# Nanobody recognition of a PTS transporter subunit IIA

The target was the PTS lactose/cellobiose transporter subunit IIA from Erysipelotrichaceae.

Target sequence: MNKEECQLIACSVIANAGSAYDCFISAVKEADKGAFEAAENLMKNGDEYLLNAHRAQTDLLNAEMRGEEIPIGILMVHAQDHFMHAMTYKQSAADLIRLYKKMEGVKE

Starting nanobody, numbered sequentially rather than by an antibody scheme: QVQLQESGGGLVQPGGSLRLSCAASGDIPSDLIVGWYRQSPGKQRELVATIASNGATYHVYSVKGRFTISRENAKNAWYLQMNSLKPEDTGVYYCHAVALSRKGSWGQGTQVTVSS

Predicted complex (target, then binder):
């Protein structure tokens, strides 16, 4: 695997993590308005983006474990930061949605 | 193997628009990641934008808000819509496609010239 191939994969991880983060942000905004069904759908969409980013990382790990050389640059390291940021915010978004439901009297 | 063909390049005035196309043929993986690269005169080839197999996109800072990568799954085609073109956007634009199970593929490139 060469440098440009790794760049595309790293940018795919960044793109998916960014889309997931946008979904989670939007989910919290919908929950703030009381639109809890819309919020749940956005959380599910965000999870699908995270799954795609995770799959790319897992496939790279498996390739390396099979003995393939995977050139790791700063862009790939940055991609991991974006992924972990989106993963962490997912938990915060879920907690905020739960809090908004309690404030509106919605049963869990 | 995936085979790629770019089209849509040309001469355009500053502020103008172009739409580049990348058509894929051959054995096309379902996990294909596609990117547009450009090579300006005297410079190394650089990434411009990426689209993942699920449609998620990334654009480099210098083109964000002006360029939009997109895809049309029914045609196995990817596009780069280039708006508000500047002379520094001049170069040869390449389509690049990668799947984790396969060696990446490059198109032959299409020339974009932005000249006042």
């Amino acid at each position: 695997m060469n440098k440009e191939e790794c760049q595309l994969i790293a940018c795919s991880v960044i793109a998916n993590a960014g889309s997931a983060y946008d979904c989670f942000i939007s989910a919290v905004k919908e929950a703030d308005k009381g639109a809890f069904e819309a919020a749940e759908n956005l959380m599910k969409n965000g999870d699908e983006y995270l799954l795609n980013a995770h799959r790319a990382q897992t496939d790279l790990l498996n390739a390396e474990m099979r003995g393939e050389e995977i050139p790791i640059g700063i862009l790939m390291v940055h991609a991991q930061d974006h992924f972990m940021h989106a993963m962490t915010y997912k938990q915060s978004a879920a907690d905020l949605i739960r809090l908004y439901k309690k404030m509106e009297g919605v049963k869990e | 193997q995936v085979q790629l063909q770019e089209s849509g390049g040309g001469l355009v005035q500053p502020g103008g628009s172009l739409r580049l196309s990348c058509a894929a043929s051959g054995d096309i993986p379902s996990d294909l990641i596609v990117g547009w690269y450009r090579q300006s005169p005297g410079k190394q080839r650089e990434l411009v934008a990426t689209i993942a197999s699920n449609g998620a996109t990334y654009h480099v800072y210098s083109v964000k808000g002006r360029f939009t990568i997109s895809r049309e799954n029914a045609k196995n085609a990817w596009y780069l819509q280039m708006n508000s073109l500047k002379p520094e956007d001049t170069g040869v634009y390449y389509c690049h496609a990668v799947a984790l199970s396969r060696k990446g593929s490059w198109g032959q490139g299409t020339q974009v010239t932005v000249s006042s």

All structures and outcomes here were predicted by computer, without experimental testing.

## CDR2 and the surface around target Leu8

The first mutant, N54R, changed binder Asn54 in CDR2, which hydrogen-bonded to target Asn16 and lay against Asn52. Predicted affinity stood level with that of the starting design, which remained the reference, the best design so far. Arg54 lost the hydrogen bond but reached target Glu48, Tyr49 and Asn52, perhaps an even exchange.

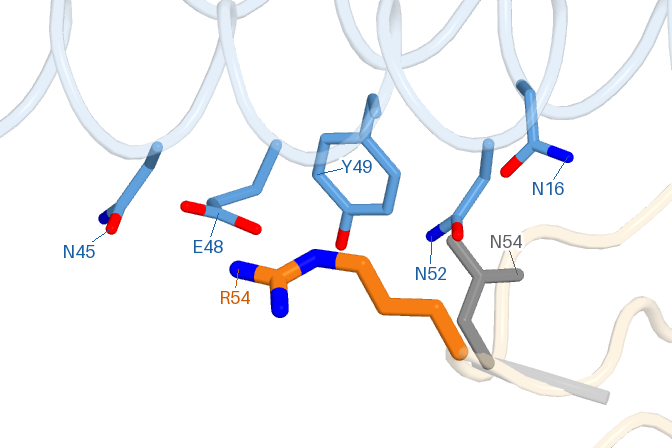
N54R near target Asn16, Glu48, Tyr49 and Asn52, with the old side chain gray, the new one orange and target residues blue. Dashes in these pictures mark polar contacts in a single prediction; the text goes by what most predictions agree on, which may be fewer bonds.

T50M+G104Y altered binder Thr50, which touched target Leu8 and Cys11, and Gly104, whose backbone hydrogen-bonded to target Glu5. Modelled affinity diminished versus the reference. Met50 added contact with Ser12, but Tyr104 merely rested against Glu5, and binder Arg102 came near the like-charged target Arg66. Either mutation could have been responsible.

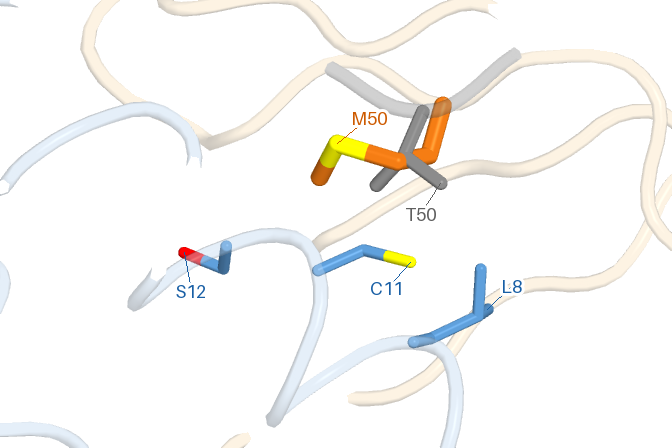
T50M beside target Leu8, Cys11 and Ser12.

I33A+L100D replaced binder Ile33, which covered target Leu8, Ile9 and Ser12, and Leu100, which met target Ile9 and Asp59. The pair was predicted to make the nanobody bind far worse. No reliable binding mode emerged. Alanine plausibly left a hydrophobic patch uncovered, while aspartate may have repelled Asp59.

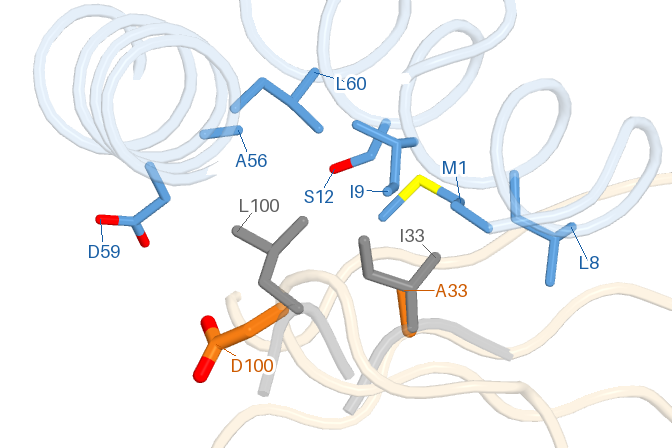
I33A+L100D laid onto the reference pose, near target Leu8, Ile9, Ser12 and Asp59.

G35K+Y58W changed binder Gly35, which grazed target Leu8, and Tyr58, which lay on target Cys11 and Ile14. The computed outcome was a strongly destabilized complex. The mutant could not be placed with confidence. A long, charged lysine might fit poorly beside Leu8, although its effect was not isolated.

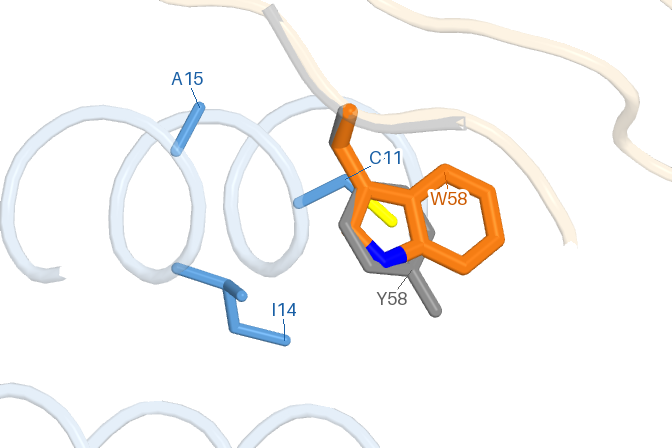
Y58W laid onto the reference pose, beside target Cys11, Ile14 and Ala15.

## CDR3 and the neighboring CDR1

G104L alone replaced the binder glycine whose backbone bonded to target Glu5. Put simply, the mutant was predicted to stick less tightly. Leu104 only brushed Glu5, without the hydrogen bond. Glycine permits backbone shapes that other residues resist, and the loop may have needed that freedom.

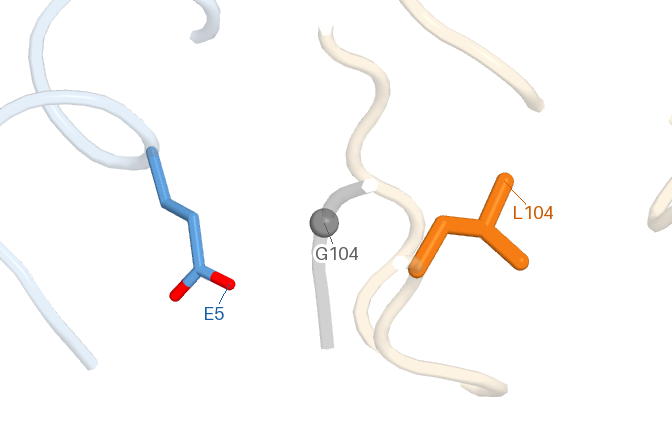
G104L beside target Glu5.

V98L+L100K changed binder Val98, which contacted target Glu5 and Leu8, and Leu100, the neighbor of target Ile9 and Asp59. With both mutations, expected affinity rose, and this mutant became the reference. Leu98 additionally reached Ile9, while Lys100 formed a salt bridge with Asp59. Hydrophobic coverage and charge pairing were both plausible contributors.

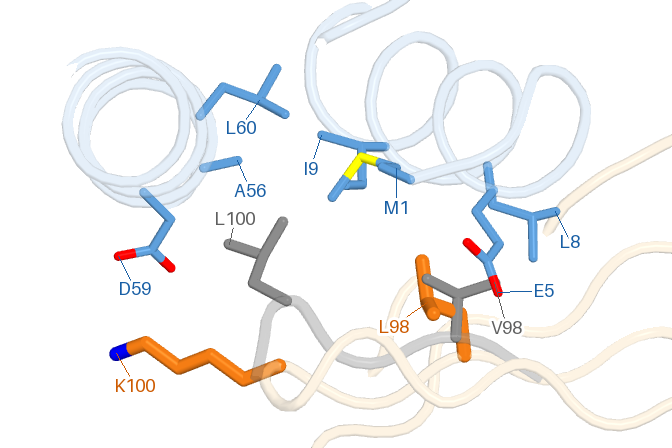
V98L+L100K near target Glu5, Leu8, Ile9 and Asp59.

I33V+G104N shortened binder Ile33, over target Leu8, Ile9 and Ser12, and replaced Gly104 beside target Glu5. Predicted affinity stood below that of the reference. Val33 retained only Leu8, and Lys100 lost target Asp59. Asn104 hydrogen-bonded to Glu5 and binder Arg102 formed a salt bridge with it, but these apparently did not compensate.

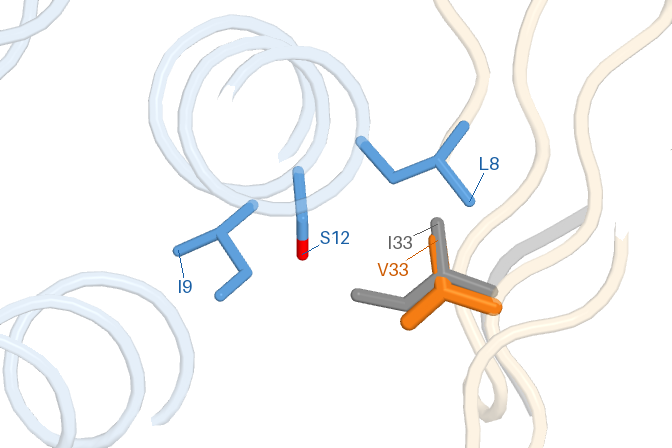
I33V beside target Leu8, Ile9 and Ser12.

R102N changed binder Arg102, which had no consistent contact with the target. Modelled affinity was retained, and the reference stayed. Asn102 also made no lasting contact, suggesting that this position contributed little here.

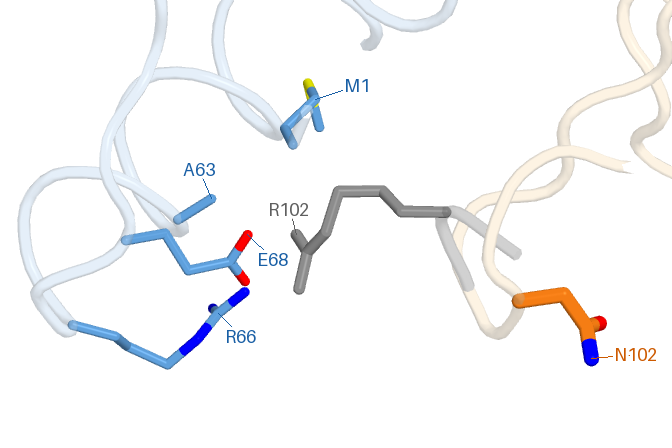
R102N near target Met1, Arg66 and Glu68.

I33Y+G35V enlarged binder Ile33, on target Leu8, Ile9 and Ser12, and Gly35, at the edge of Leu8. This mutant was predicted to bind far worse. Tyr33 hydrogen-bonded to Ser12 and Val35 grazed Cys11, but the whole nanobody shifted. Despite new hydrogen bonds to target Ser19 and His78, framework Tyr37 lost its hold on target Glu4 and Gln7. The added bulk probably prevented the original fit.

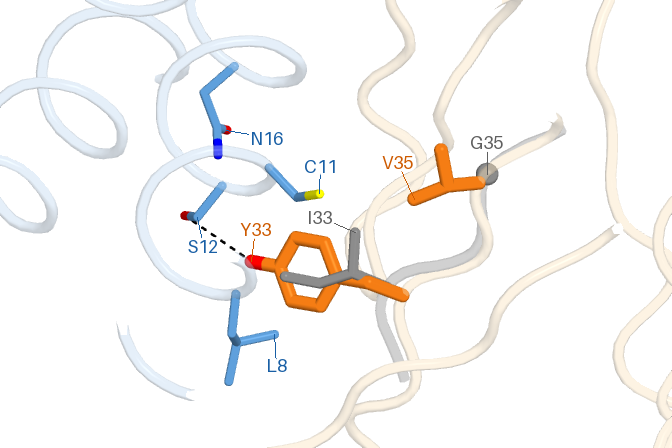
I33Y+G35V near target Leu8, Cys11, Ser12 and Asn16, with the old binder laid onto the new pose.

## The flanks near target Tyr49 and Ile9

N54L replaced binder Asn54, the hydrogen-bond partner of target Asn16. The mutation stabilized the modelled complex and was carried into the reference. Leu54 settled against target Tyr49 and Asn52, and binder Ala56 also reached Tyr49. Nonpolar contact with that ring apparently outweighed the loss of both the hydrogen bond and the salt bridge from Lys100 to target Asp59.

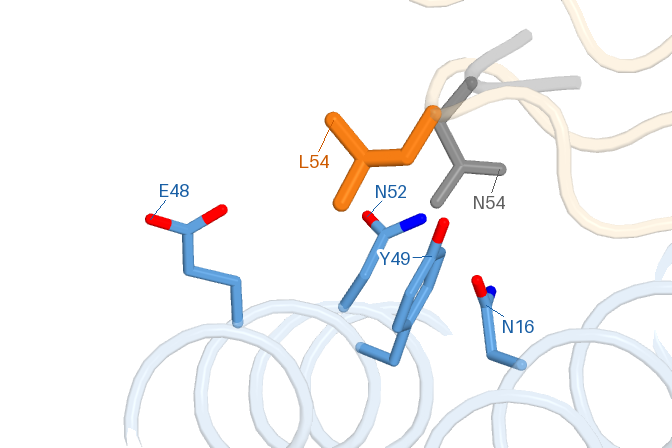
N54L near target Asn16, Glu48, Tyr49 and Asn52.

L98W enlarged binder Leu98, which now touched target Glu5 and Ile9. In the prediction, the mutant stuck about as tightly as before, so it was not adopted. Trp98 additionally reached target Met1, and the Lys100 salt bridge returned. More contacts thus brought no evident benefit.

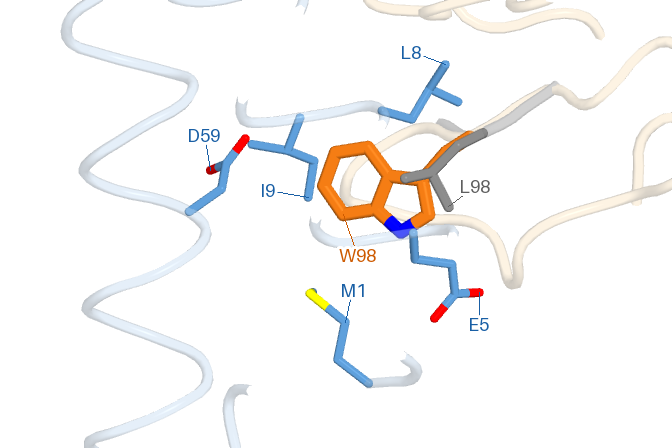
L98W near target Met1, Glu5, Leu8, Ile9 and Asp59.

L98V returned the same binder position, over target Glu5 and Ile9, to its starting residue. Expected affinity held steady, and the reference kept leucine. Val98 touched Glu5, Leu8 and Ile9, so the site seemed to accept nonpolar residues of very different sizes. This hinted that L100K had driven the earlier gain, though the background had since changed.

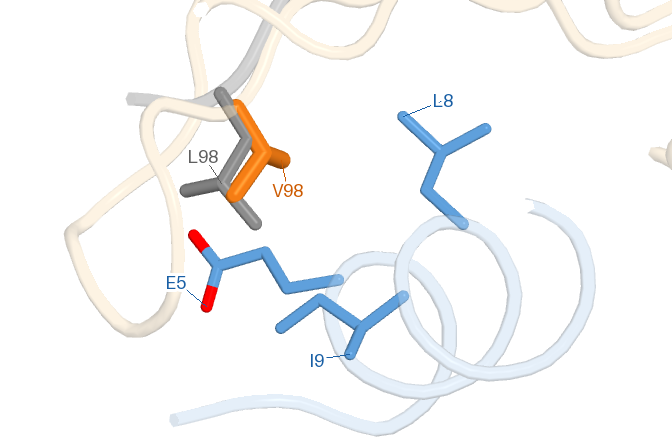
L98V beside target Glu5, Leu8 and Ile9.

## The central helix and its borders

I33L+Y58D changed binder Ile33, on target Leu8, Ile9 and Ser12, and Tyr58, on target Cys11, Ile14 and Ala15. Predicted affinity stood far below that of the reference. Leu33 kept the same partners, whereas Asp58 lost Cys11, and binder Ala52, His96 and Gly104 also lost contacts. A charge on a nonpolar patch was the likelier problem, but the altered shape at position 33 could also have mattered.

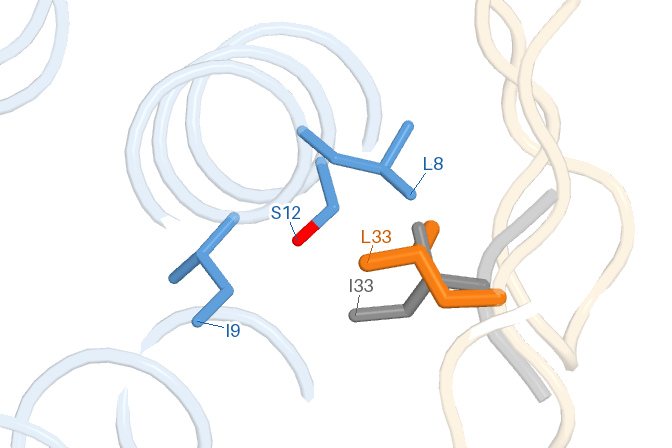
I33L beside target Leu8, Ile9 and Ser12.

G104Y, this time alone, replaced binder Gly104 with its backbone bond to target Glu5. Modelled affinity diminished. Tyr104 found no stable partner on the target. As with leucine and asparagine, the result was consistent with a loop that preferred glycine.

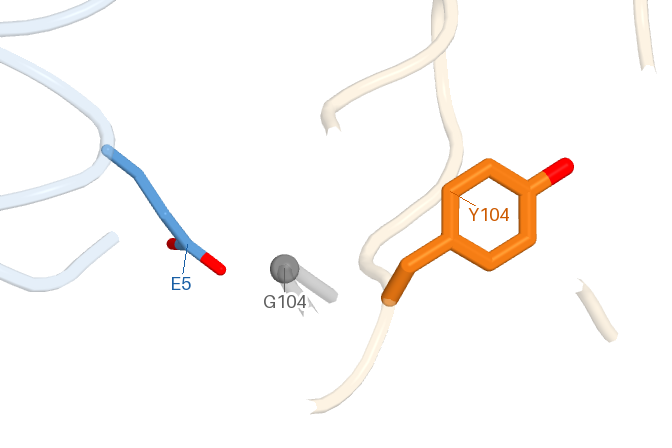
G104Y near target Glu5.

A52Y enlarged binder Ala52, which sat against target Ser12. The nanobody was predicted to bind far worse. No dependable pose was found, probably because the space against the helix was too shallow for an aromatic ring.

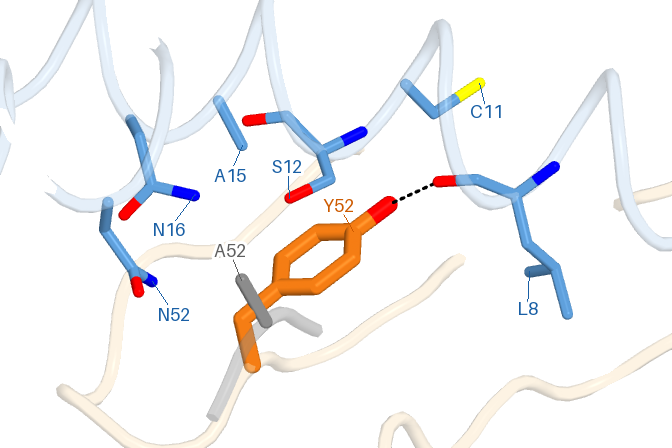
A52Y near target Cys11, Ser12, Ala15 and Asn16.

L54A trimmed binder Leu54, which rested on target Tyr49 and Asn52. The computed complex was greatly destabilized. Ala54 lost Tyr49 and scarcely reached Asn52. Asparagine, arginine and leucine had all engaged this surface, so alanine was probably too short.

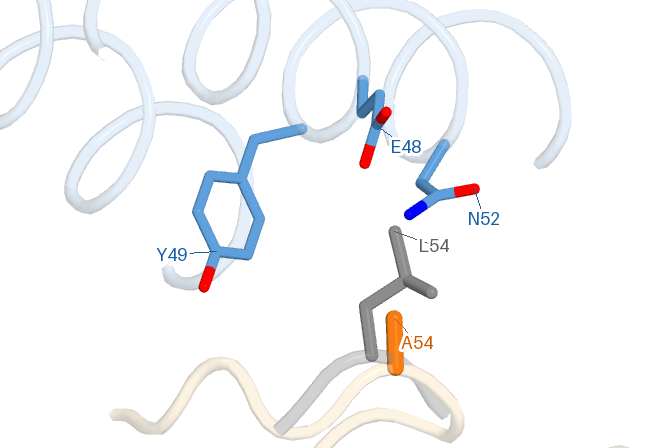
L54A near target Glu48, Tyr49 and Asn52.

A52T+Y58W changed binder Ala52, against target Ser12, and Tyr58, against target Cys11, Ile14 and Ala15. This mutant was predicted to stick more tightly and became the reference. Thr52 kept Ser12 and hydrogen-bonded to Asn16, while Trp58 covered Cys11 and Ile14. Binder Leu47 gained target Gln7 and Leu8, and Leu54 gained Glu48, although the Gly104 backbone bond disappeared.

Threonine may have supplied a polar partner without crowding the helix, but neither mutation was tested alone. Since tryptophan was accommodated here, G35K became the likelier cause of the earlier loss with G35K+Y58W.

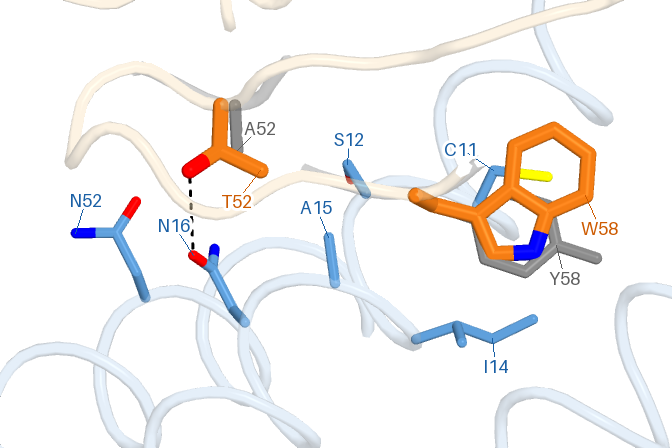
A52T+Y58W near target Cys11, Ser12, Ile14 and Asn16.

T52E replaced binder Thr52, which touched target Ser12 and hydrogen-bonded to Asn16. Expected affinity fell sharply. Glu52 still touched Asn16 but left Ser12 and hydrogen-bonded to target Asn52 instead. Binder Thr50 also lost Ser12, and Arg45 lost its salt bridge to target Glu4. The longer, charged side chain probably disturbed a close fit.

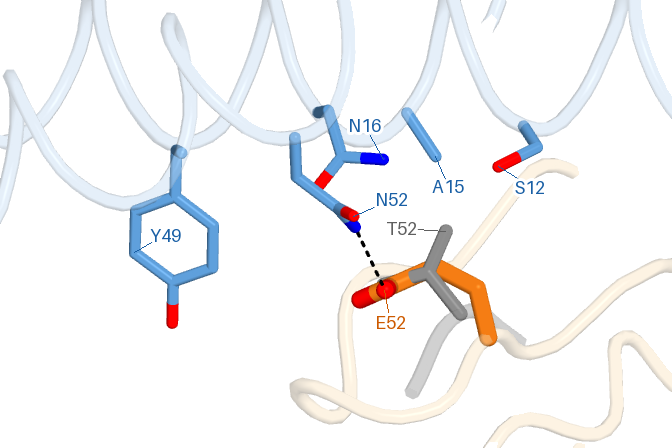
T52E near target Ser12, Asn16, Tyr49 and Asn52.

## The interface as a whole

The best design carried A52T+N54L+Y58W+V98L+L100K. Its predicted binding was far better than that of the starting nanobody, and its interface was modelled with confidence.

Final sequence: QVQLQESGGGLVQPGGSLRLSCAASGDIPSDLIVGWYRQSPGKQRELVATITSLGATWHVYSVKGRFTISRENAKNAWYLQMNSLKPEDTGVYYCHALAKSRKGSWGQGTQVTVSS

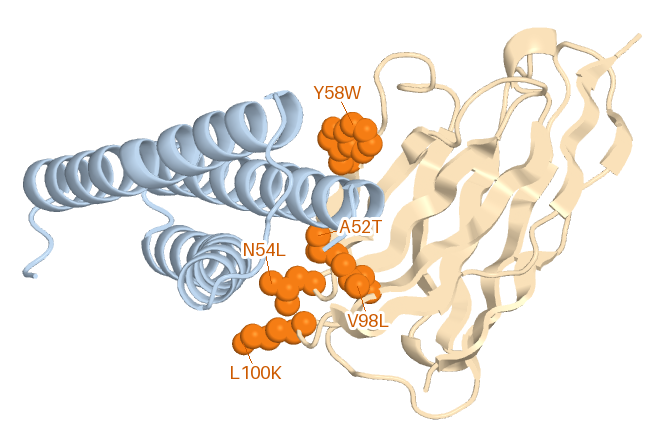
The final complex, with the target pale blue, the binder pale orange and side chains that differ from the start as orange spheres.

The predictions favored close, largely nonpolar coverage of the target helix running through Leu8, Cys11, Ser12 and Ile14. Binder Ile33, Leu47, Thr50, His96 and Leu98 surrounded Leu8, while framework Tyr37, Arg45 and Trp106 held target Glu4. Binder position 98 accepted valine, leucine or tryptophan. Lysine at 100 accompanied a predicted gain, but its salt bridge with target Asp59 was absent from the final model.

In CDR2, the predictions favored a small residue at 52, with threonine able to hydrogen-bond to target Asn16. They also favored leucine at 54 against target Tyr49 and an aromatic ring at 58 over Cys11 and Ile14.

They disfavored tyrosine or glutamate at binder position 52, alanine at 54, and every tested replacement of Gly104. Changes to Ile33 or Gly35, and aspartate at 58 or 100, appeared only in double mutants, but all of those were predicted to bind worse and would be best avoided.